Designing a minibinder against a transposase zinc finger

The target is the zinc finger of an IS204/IS1001/IS1096/IS1165 transposase from Paracoccaceae.

Target sequence: MPYTKVILGPRYQVRLEDMAATDCVFARCLACDRTWRIATHRLHDRYPAYERLLDITREMKCPCGAVGEQFVWHVLRASISVR

The starting design is a 94-residue minibinder: QAANLELDEVFNVDDPILLILKARNNYYIYFVDENGEPYAEGRSSLSAREERIVRRLAREAHRYRRARGGRTLSRRELRELKRRLRRRARRLAA

Structure prediction before any mutation:
Amino acid sequence: MPYTKVILGPRYQVRLEDMAATDCVFARCLACDRTWRIATHRLHDRYPAYERLLDITREMKCPCGAVGEQFVWHVLRASISVR
Amino acid sequence: QAANLELDEVFNVDDPILLILKARNNYYIYFVDENGEPYAEGRSSLSAREERIVRRLAREAHRYRRARGGRTLSRRELRELKRRLRRRARRLAA
Repeated sequence: MPYTKVILGPRYQVRLEDMAATDCVFARCLACDRTWRIATHRLHDRYPAYERLLDITREMKCPCGAVGEQFVWHVLRASISVR
Repeated sequence: QAANLELDEVFNVDDPILLILKARNNYYIYFVDENGEPYAEGRSSLSAREERIVRRLAREAHRYRRARGGRTLSRRELRELKRRLRRRARRLAA
């Protein structure tokens, strides 16, 4: 399946509702380069649609000890044409 | 028969290695299972030749990690693997 890279706006402006259900979402730790696939449905189960990406990120912890702003997001969106 | 597949990223994703490939202005997501076999996120739409290249990249990534005890790769190891796989993809696609 082909994907495009989603260029996220500032994390204080990006909200969970800005993520499509088919998005492949990853968080990467800048300290140790560990990466997690984040199931979009689990985010919607845990957070309201208006929750800012910044606030979601603040709750993340890496086994290496990194927290918060030491994470970056990679988002890929399916580029399927519907006819 | 030229392929225009290139390696974009290599990530540790909890257990499986994640490969992100680029072709024709699109990205393709593959995970590498515990046996070194790739599986796509969603339906694969790469050509047979491109899929053969992905299988070779996946097997090399798997061997690299197993040579290091199968553990999560460090930042330095990931950068080295990314460089190796990028070079190999270019050669195989030529």

Every structure and outcome here is a model's prediction, untested by experiment. The binder's first strand makes a backbone hydrogen bond with target Thr35, and its third does so with target Tyr3. Side chains between them cover target Cys24, Phe26 and Leu76, while the second helix reaches target Asp33. Each candidate applies swaps to the binder and is compared with the current lead, initially this design.

1. The first candidate swaps Asp14 to Val and Tyr28 to Glu. The loop aspartate hydrogen-bonds to target Trp36, and the tyrosine rests against target Met1 and Pro2. It ranks far worse, with no reliable pose. Losing either a polar partner or a hydrophobic cover could be responsible.

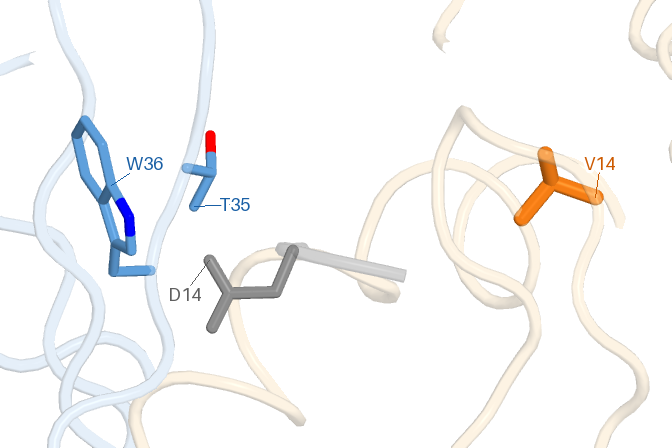
Asp14 to Val near target Thr35 and Trp36, overlaid on the earlier pose, with the old side chain gray, the new orange and the target blue. Throughout, dashed lines are the polar contacts of just the one model drawn; a bond that most other predictions lack is treated as absent in the text.

2. Tyr28 to Leu accompanies Ile29 to Val, where the isoleucine contacts target Tyr3, Cys24, Phe26 and Leu76. Predicted binding is greatly reduced, and the model cannot place the binder confidently. Both side chains shrink, perhaps leaving the third strand too little packing surface.

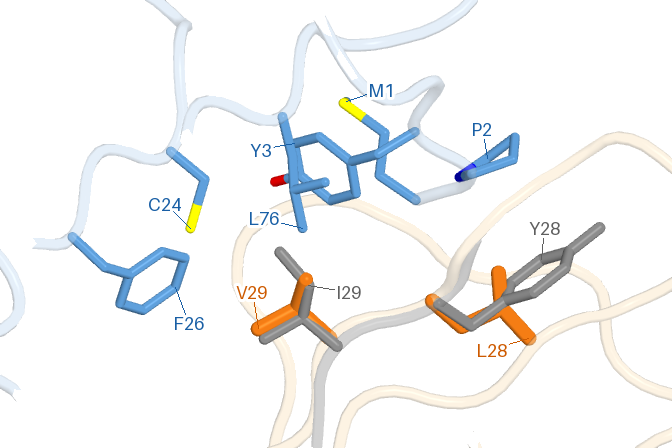
Tyr28 to Leu and Ile29 to Val beside target Met1, Pro2, Tyr3, Cys24, Phe26 and Leu76.

3. Next come Phe11 to Trp and Thr72 to Leu. The phenylalanine lies against target Arg28, Thr35 and His74; the threonine grazes target Arg34. The pair ranks far better and becomes the current lead. Trp11 trades target Arg28 for Phe26, which binder Ile29 stops touching, and Leu72 packs against target Arg34. Extra nonpolar surface probably helps, though neither swap is tested alone.

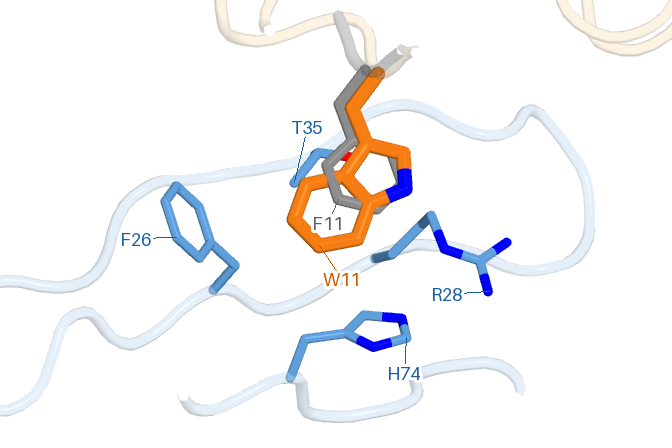
Phe11 to Trp among target Phe26, Arg28, Thr35 and His74.

4. Tyr27 to Trp enlarges a residue that pairs with the backbone of target Tyr3 and lies along Tyr3, Thr4 and Lys5. The candidate is predicted to bind much more weakly. Tryptophan keeps all these contacts, so they do not explain the drop.

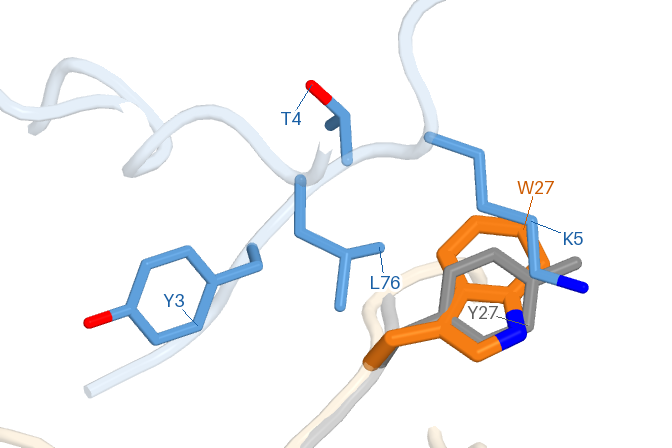
Tyr27 to Trp beside target Tyr3, Thr4, Lys5 and Leu76.

5. Glu41, on the fourth strand, touches target Tyr3 and Cys24 and forms a salt bridge with Arg37. Swapping Glu41 to Leu is expected to hurt. Leucine reaches all three but cannot pair with the arginine's charge, the likely cost.

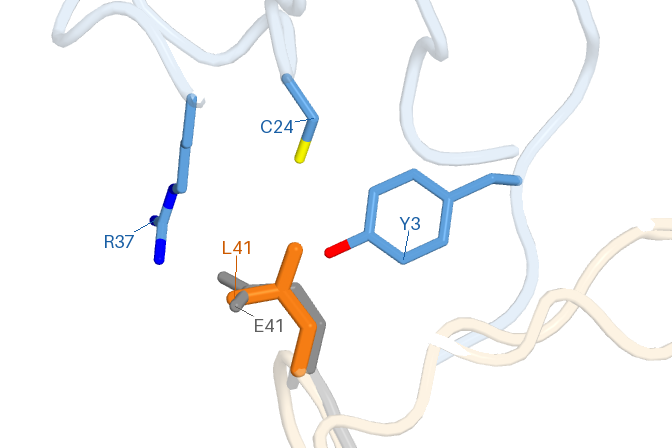
Glu41 to Leu with target Tyr3, Cys24 and Arg37.

6. This candidate combines Asn26 to Ser with Arg43 to Gln. The asparagine touches target Pro2 and hydrogen-bonds to Ser79; the arginine bonds to target Met1 through the backbone. Predicted binding is essentially unchanged, and the lead stays. The Ser79 bond disappears, while binder Tyr27 gains target Leu76. Glutamine keeps the Met1 bond, which needs no particular side chain.

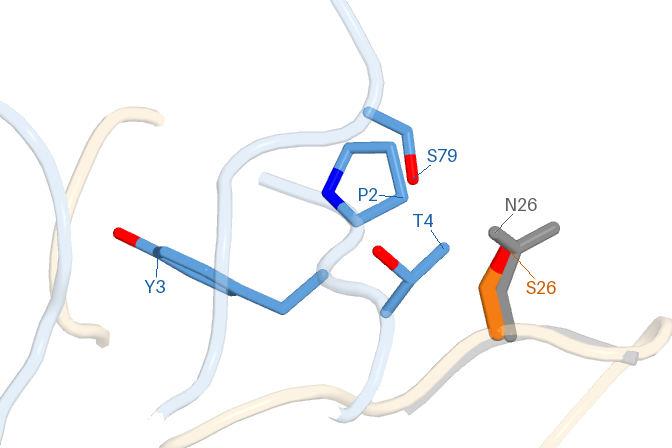
Asn26 to Ser near target Pro2, Tyr3, Thr4 and Ser79.

7. Ile29 to Leu moves the branch point of a side chain now touching target Tyr3, Cys24 and Leu76. Predicted binding is improved, and this becomes the current lead. Leu29 also reaches target Phe26, as does binder Val13. Binder Asp14 adds a backbone bond to target Thr35, and Tyr27 meets target Leu76. Leucine's shape seems to seat both strands more snugly.

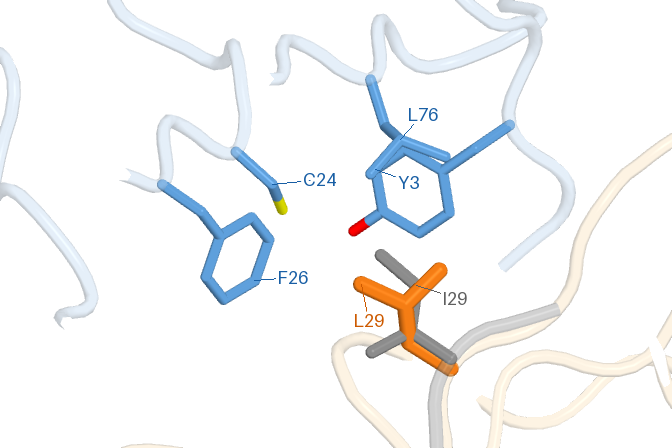
Ile29 to Leu among target Tyr3, Cys24, Phe26 and Leu76.

8. Ala23 to Arg and Leu78 to Arg alter one residue with no lasting target contact and one that brushes target Asp33. The candidate ranks worse. Arg23 stays uninvolved, while Arg78 forms a salt bridge with target Asp33 but approaches target Arg28. Repulsion may outweigh the new pairing; binder Asn26 also loses its bond to target Ser79.

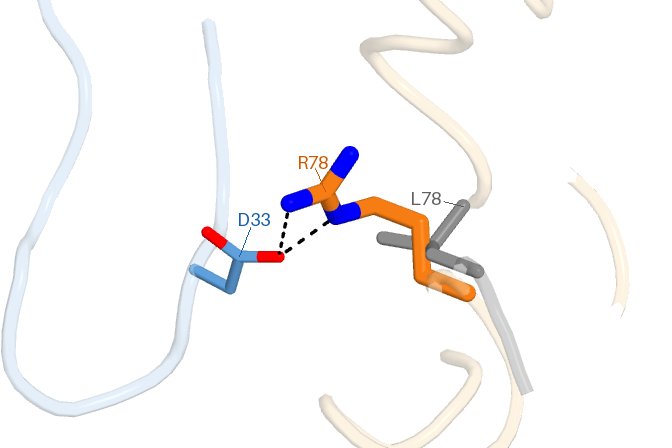
Leu78 to Arg beside target Asp33.

9. Asp8 to Glu lengthens the salt-bridge partner of target Lys5, and Val13 to Glu changes a residue lying on target Phe26 and Thr35. Predicted binding is sharply reduced, with no dependable pose. Burying a charge against the aromatic ring is a plausible cause, but the swaps cannot be separated.

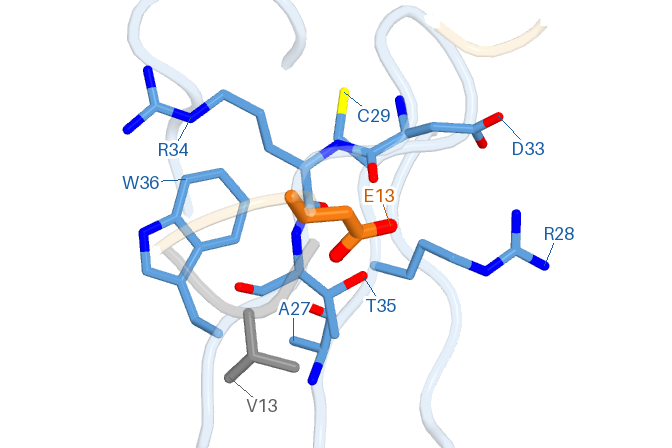
Val13 to Glu, overlaid on the earlier pose, near target Ala27 to Cys29 and Asp33 to Trp36.

10. Phe31 to Met changes a third-strand residue that only skims target Arg37. This is expected to hurt. Methionine skims it too, but binder Val13 loses target Phe26, and Glu41 loses target Tyr3 and Cys24. The rigid ring may hold its neighbors in position.

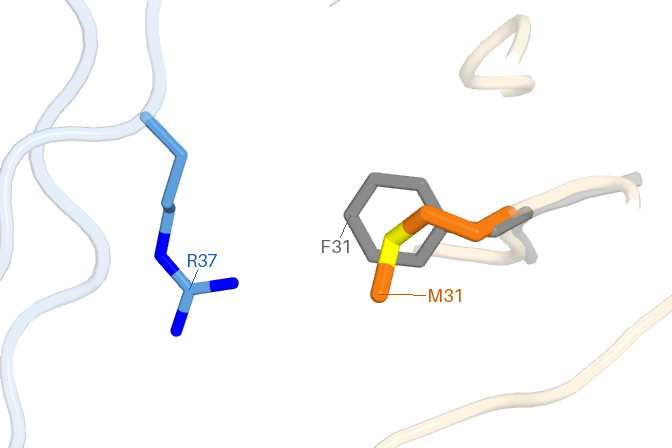
Phe31 to Met near target Arg37.

11. Tyr28 to Phe removes the hydroxyl from the ring covering target Met1 and Pro2. The candidate ranks about level and is not adopted. Both contacts persist, suggesting that the ring does the work.

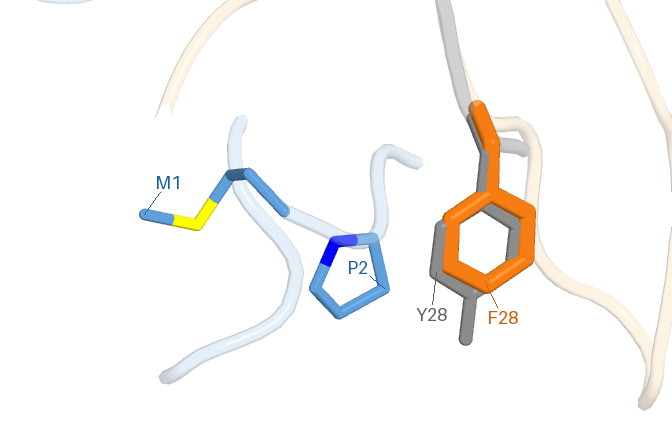
Tyr28 to Phe against target Met1 and Pro2.

12. Helical Arg75 forms a salt bridge with target Asp33 and hydrogen-bonds to the backbone of target Leu30. With Arg75 to Asp, the binder is predicted to bind more weakly. Both bonds vanish, and binder Tyr27 loses target Leu76. Two negative charges now sit together and probably repel.

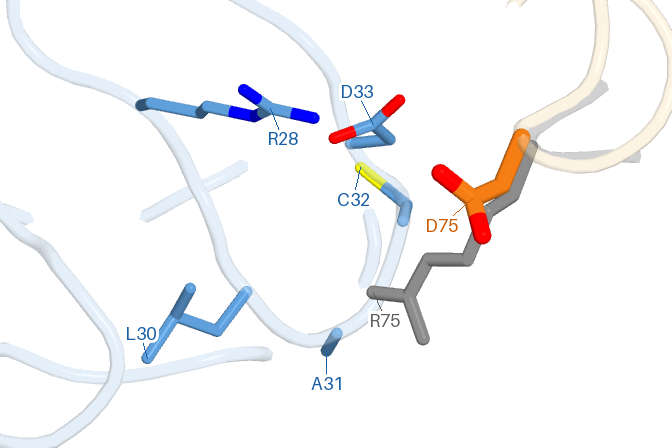
Arg75 to Asp near target Arg28, Leu30, Ala31, Cys32 and Asp33.

13. Leu29 to Trp puts a double ring where leucine meets target Tyr3, Cys24, Phe26 and Leu76. It ranks far worse, and no convincing complex emerges. The space is probably too tight for tryptophan.

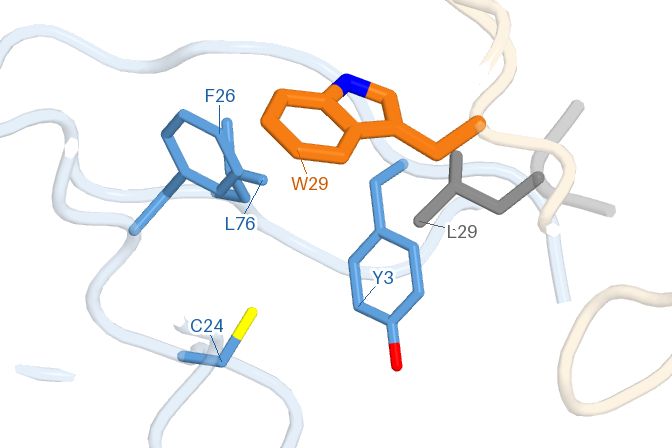
Leu29 to Trp among target Tyr3, Cys24, Phe26 and Leu76.

14. In the current lead, Asp14 forms a salt bridge with target Arg34, bonds to the Thr35 backbone and touches Trp36. Asp14 to Leu is expected to hurt greatly, and the pose becomes uncertain. Like valine earlier, leucine lacks the carboxylate that this site apparently favors.

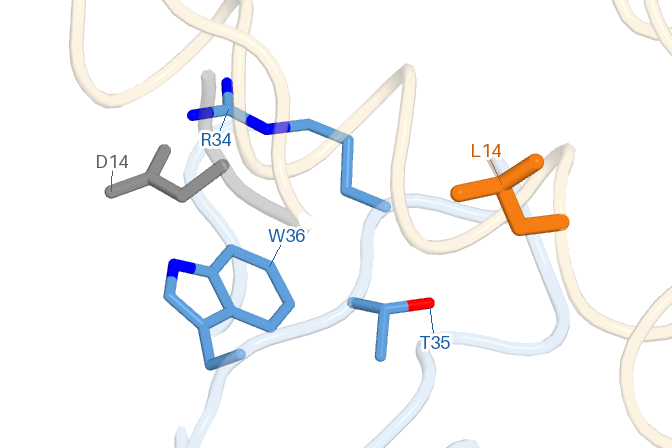
Asp14 to Leu, overlaid on the earlier pose, beside target Arg34, Thr35 and Trp36.

15. Tyr27 to Trp returns with Ser45 to Met. The tyrosine now contacts target Tyr3, Thr4, Lys5 and Leu76, while the serine grazes target Met1 and Pro2. Predicted binding is reduced. Met45 packs against target Pro2, but Trp27 loses its packing on target Tyr3 and Leu76, keeping the backbone bond. Both tryptophan candidates suggest a poorer fit here.

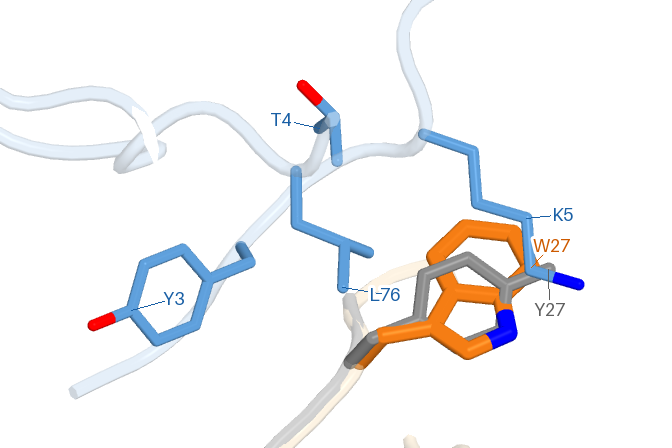
Tyr27 to Trp with target Tyr3, Thr4, Lys5 and Leu76.

16. Asn26 to Thr alters the partner of target Pro2 and Ser79, and Leu29 to Ala trims the residue covering target Tyr3, Cys24, Phe26 and Leu76. The pair ranks far worse. Thr26 retains only Pro2, Ala29 scarcely reaches Tyr3 and Leu76, and binder Tyr27 and Glu41 also lose packing. A cavity at position 29 is the likelier cause, since losing the Ser79 bond was tolerated in candidate 6.

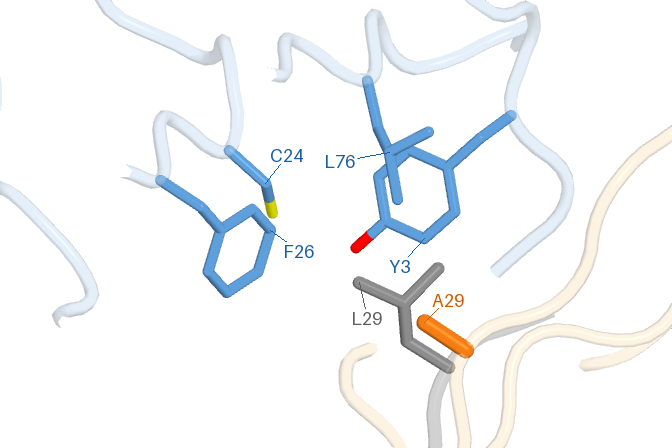
Leu29 to Ala among target Tyr3, Cys24, Phe26 and Leu76.

17. Leu78 to Ala shortens the helix residue that brushes target Asp33. Weaker binding is predicted. Alanine makes no lasting contact, binder Arg75 loses its salt bridge, and Tyr27 loses target Leu76. Leucine may help position the helix, which would also fit the arginine result.

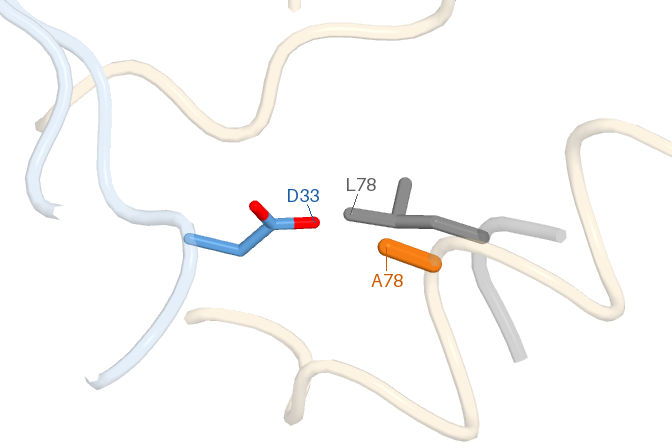
Leu78 to Ala near target Asp33.

18. Leu29 to Asn sets an amide of similar size against target Tyr3, Cys24, Phe26 and Leu76. Predicted binding is much reduced, without a trustworthy pose. This largely nonpolar patch probably cannot satisfy the amide's hydrogen bonds.

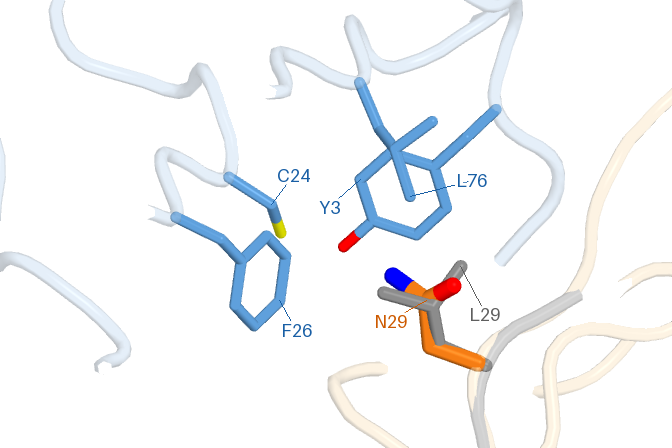
Leu29 to Asn among target Tyr3, Cys24, Phe26 and Leu76.

The best design is candidate 7, carrying Phe11 to Trp, Thr72 to Leu and Ile29 to Leu. It ranks far better than the start, and its interface is predicted with confidence.

Final sequence: QAANLELDEVWNVDDPILLILKARNNYYLYFVDENGEPYAEGRSSLSAREERIVRRLAREAHRYRRARGGRLLSRRELRELKRRLRRRARRLAA

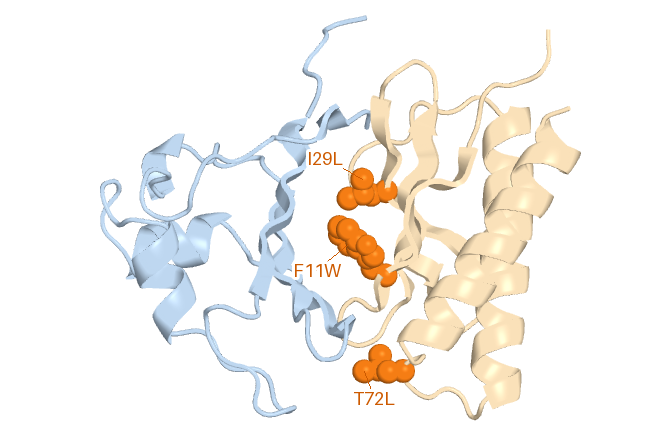
The final complex, with the target pale blue, the binder pale orange and the changed side chains as orange spheres.

The predictions favor two binder strands bonded to the backbones of target Tyr3 and Thr35, with closely fitted nonpolar side chains between them. Binder position 29 prefers leucine for the patch around target Phe26, joined there by Trp11 and Val13; Trp11 and Leu72 are supported only as a pair. Position 27 suits tyrosine, and position 28 accepts tyrosine or phenylalanine. Around the rim, the predictions favor complementary charges: binder Asp14 with target Arg34, Glu41 with target Arg37, and Arg75 with target Asp33. Binder Phe31 and Leu78 are worth keeping despite little direct contact. Avoid small, bulky or polar residues at 29, tryptophan at 27, and removing or reversing those rim charges.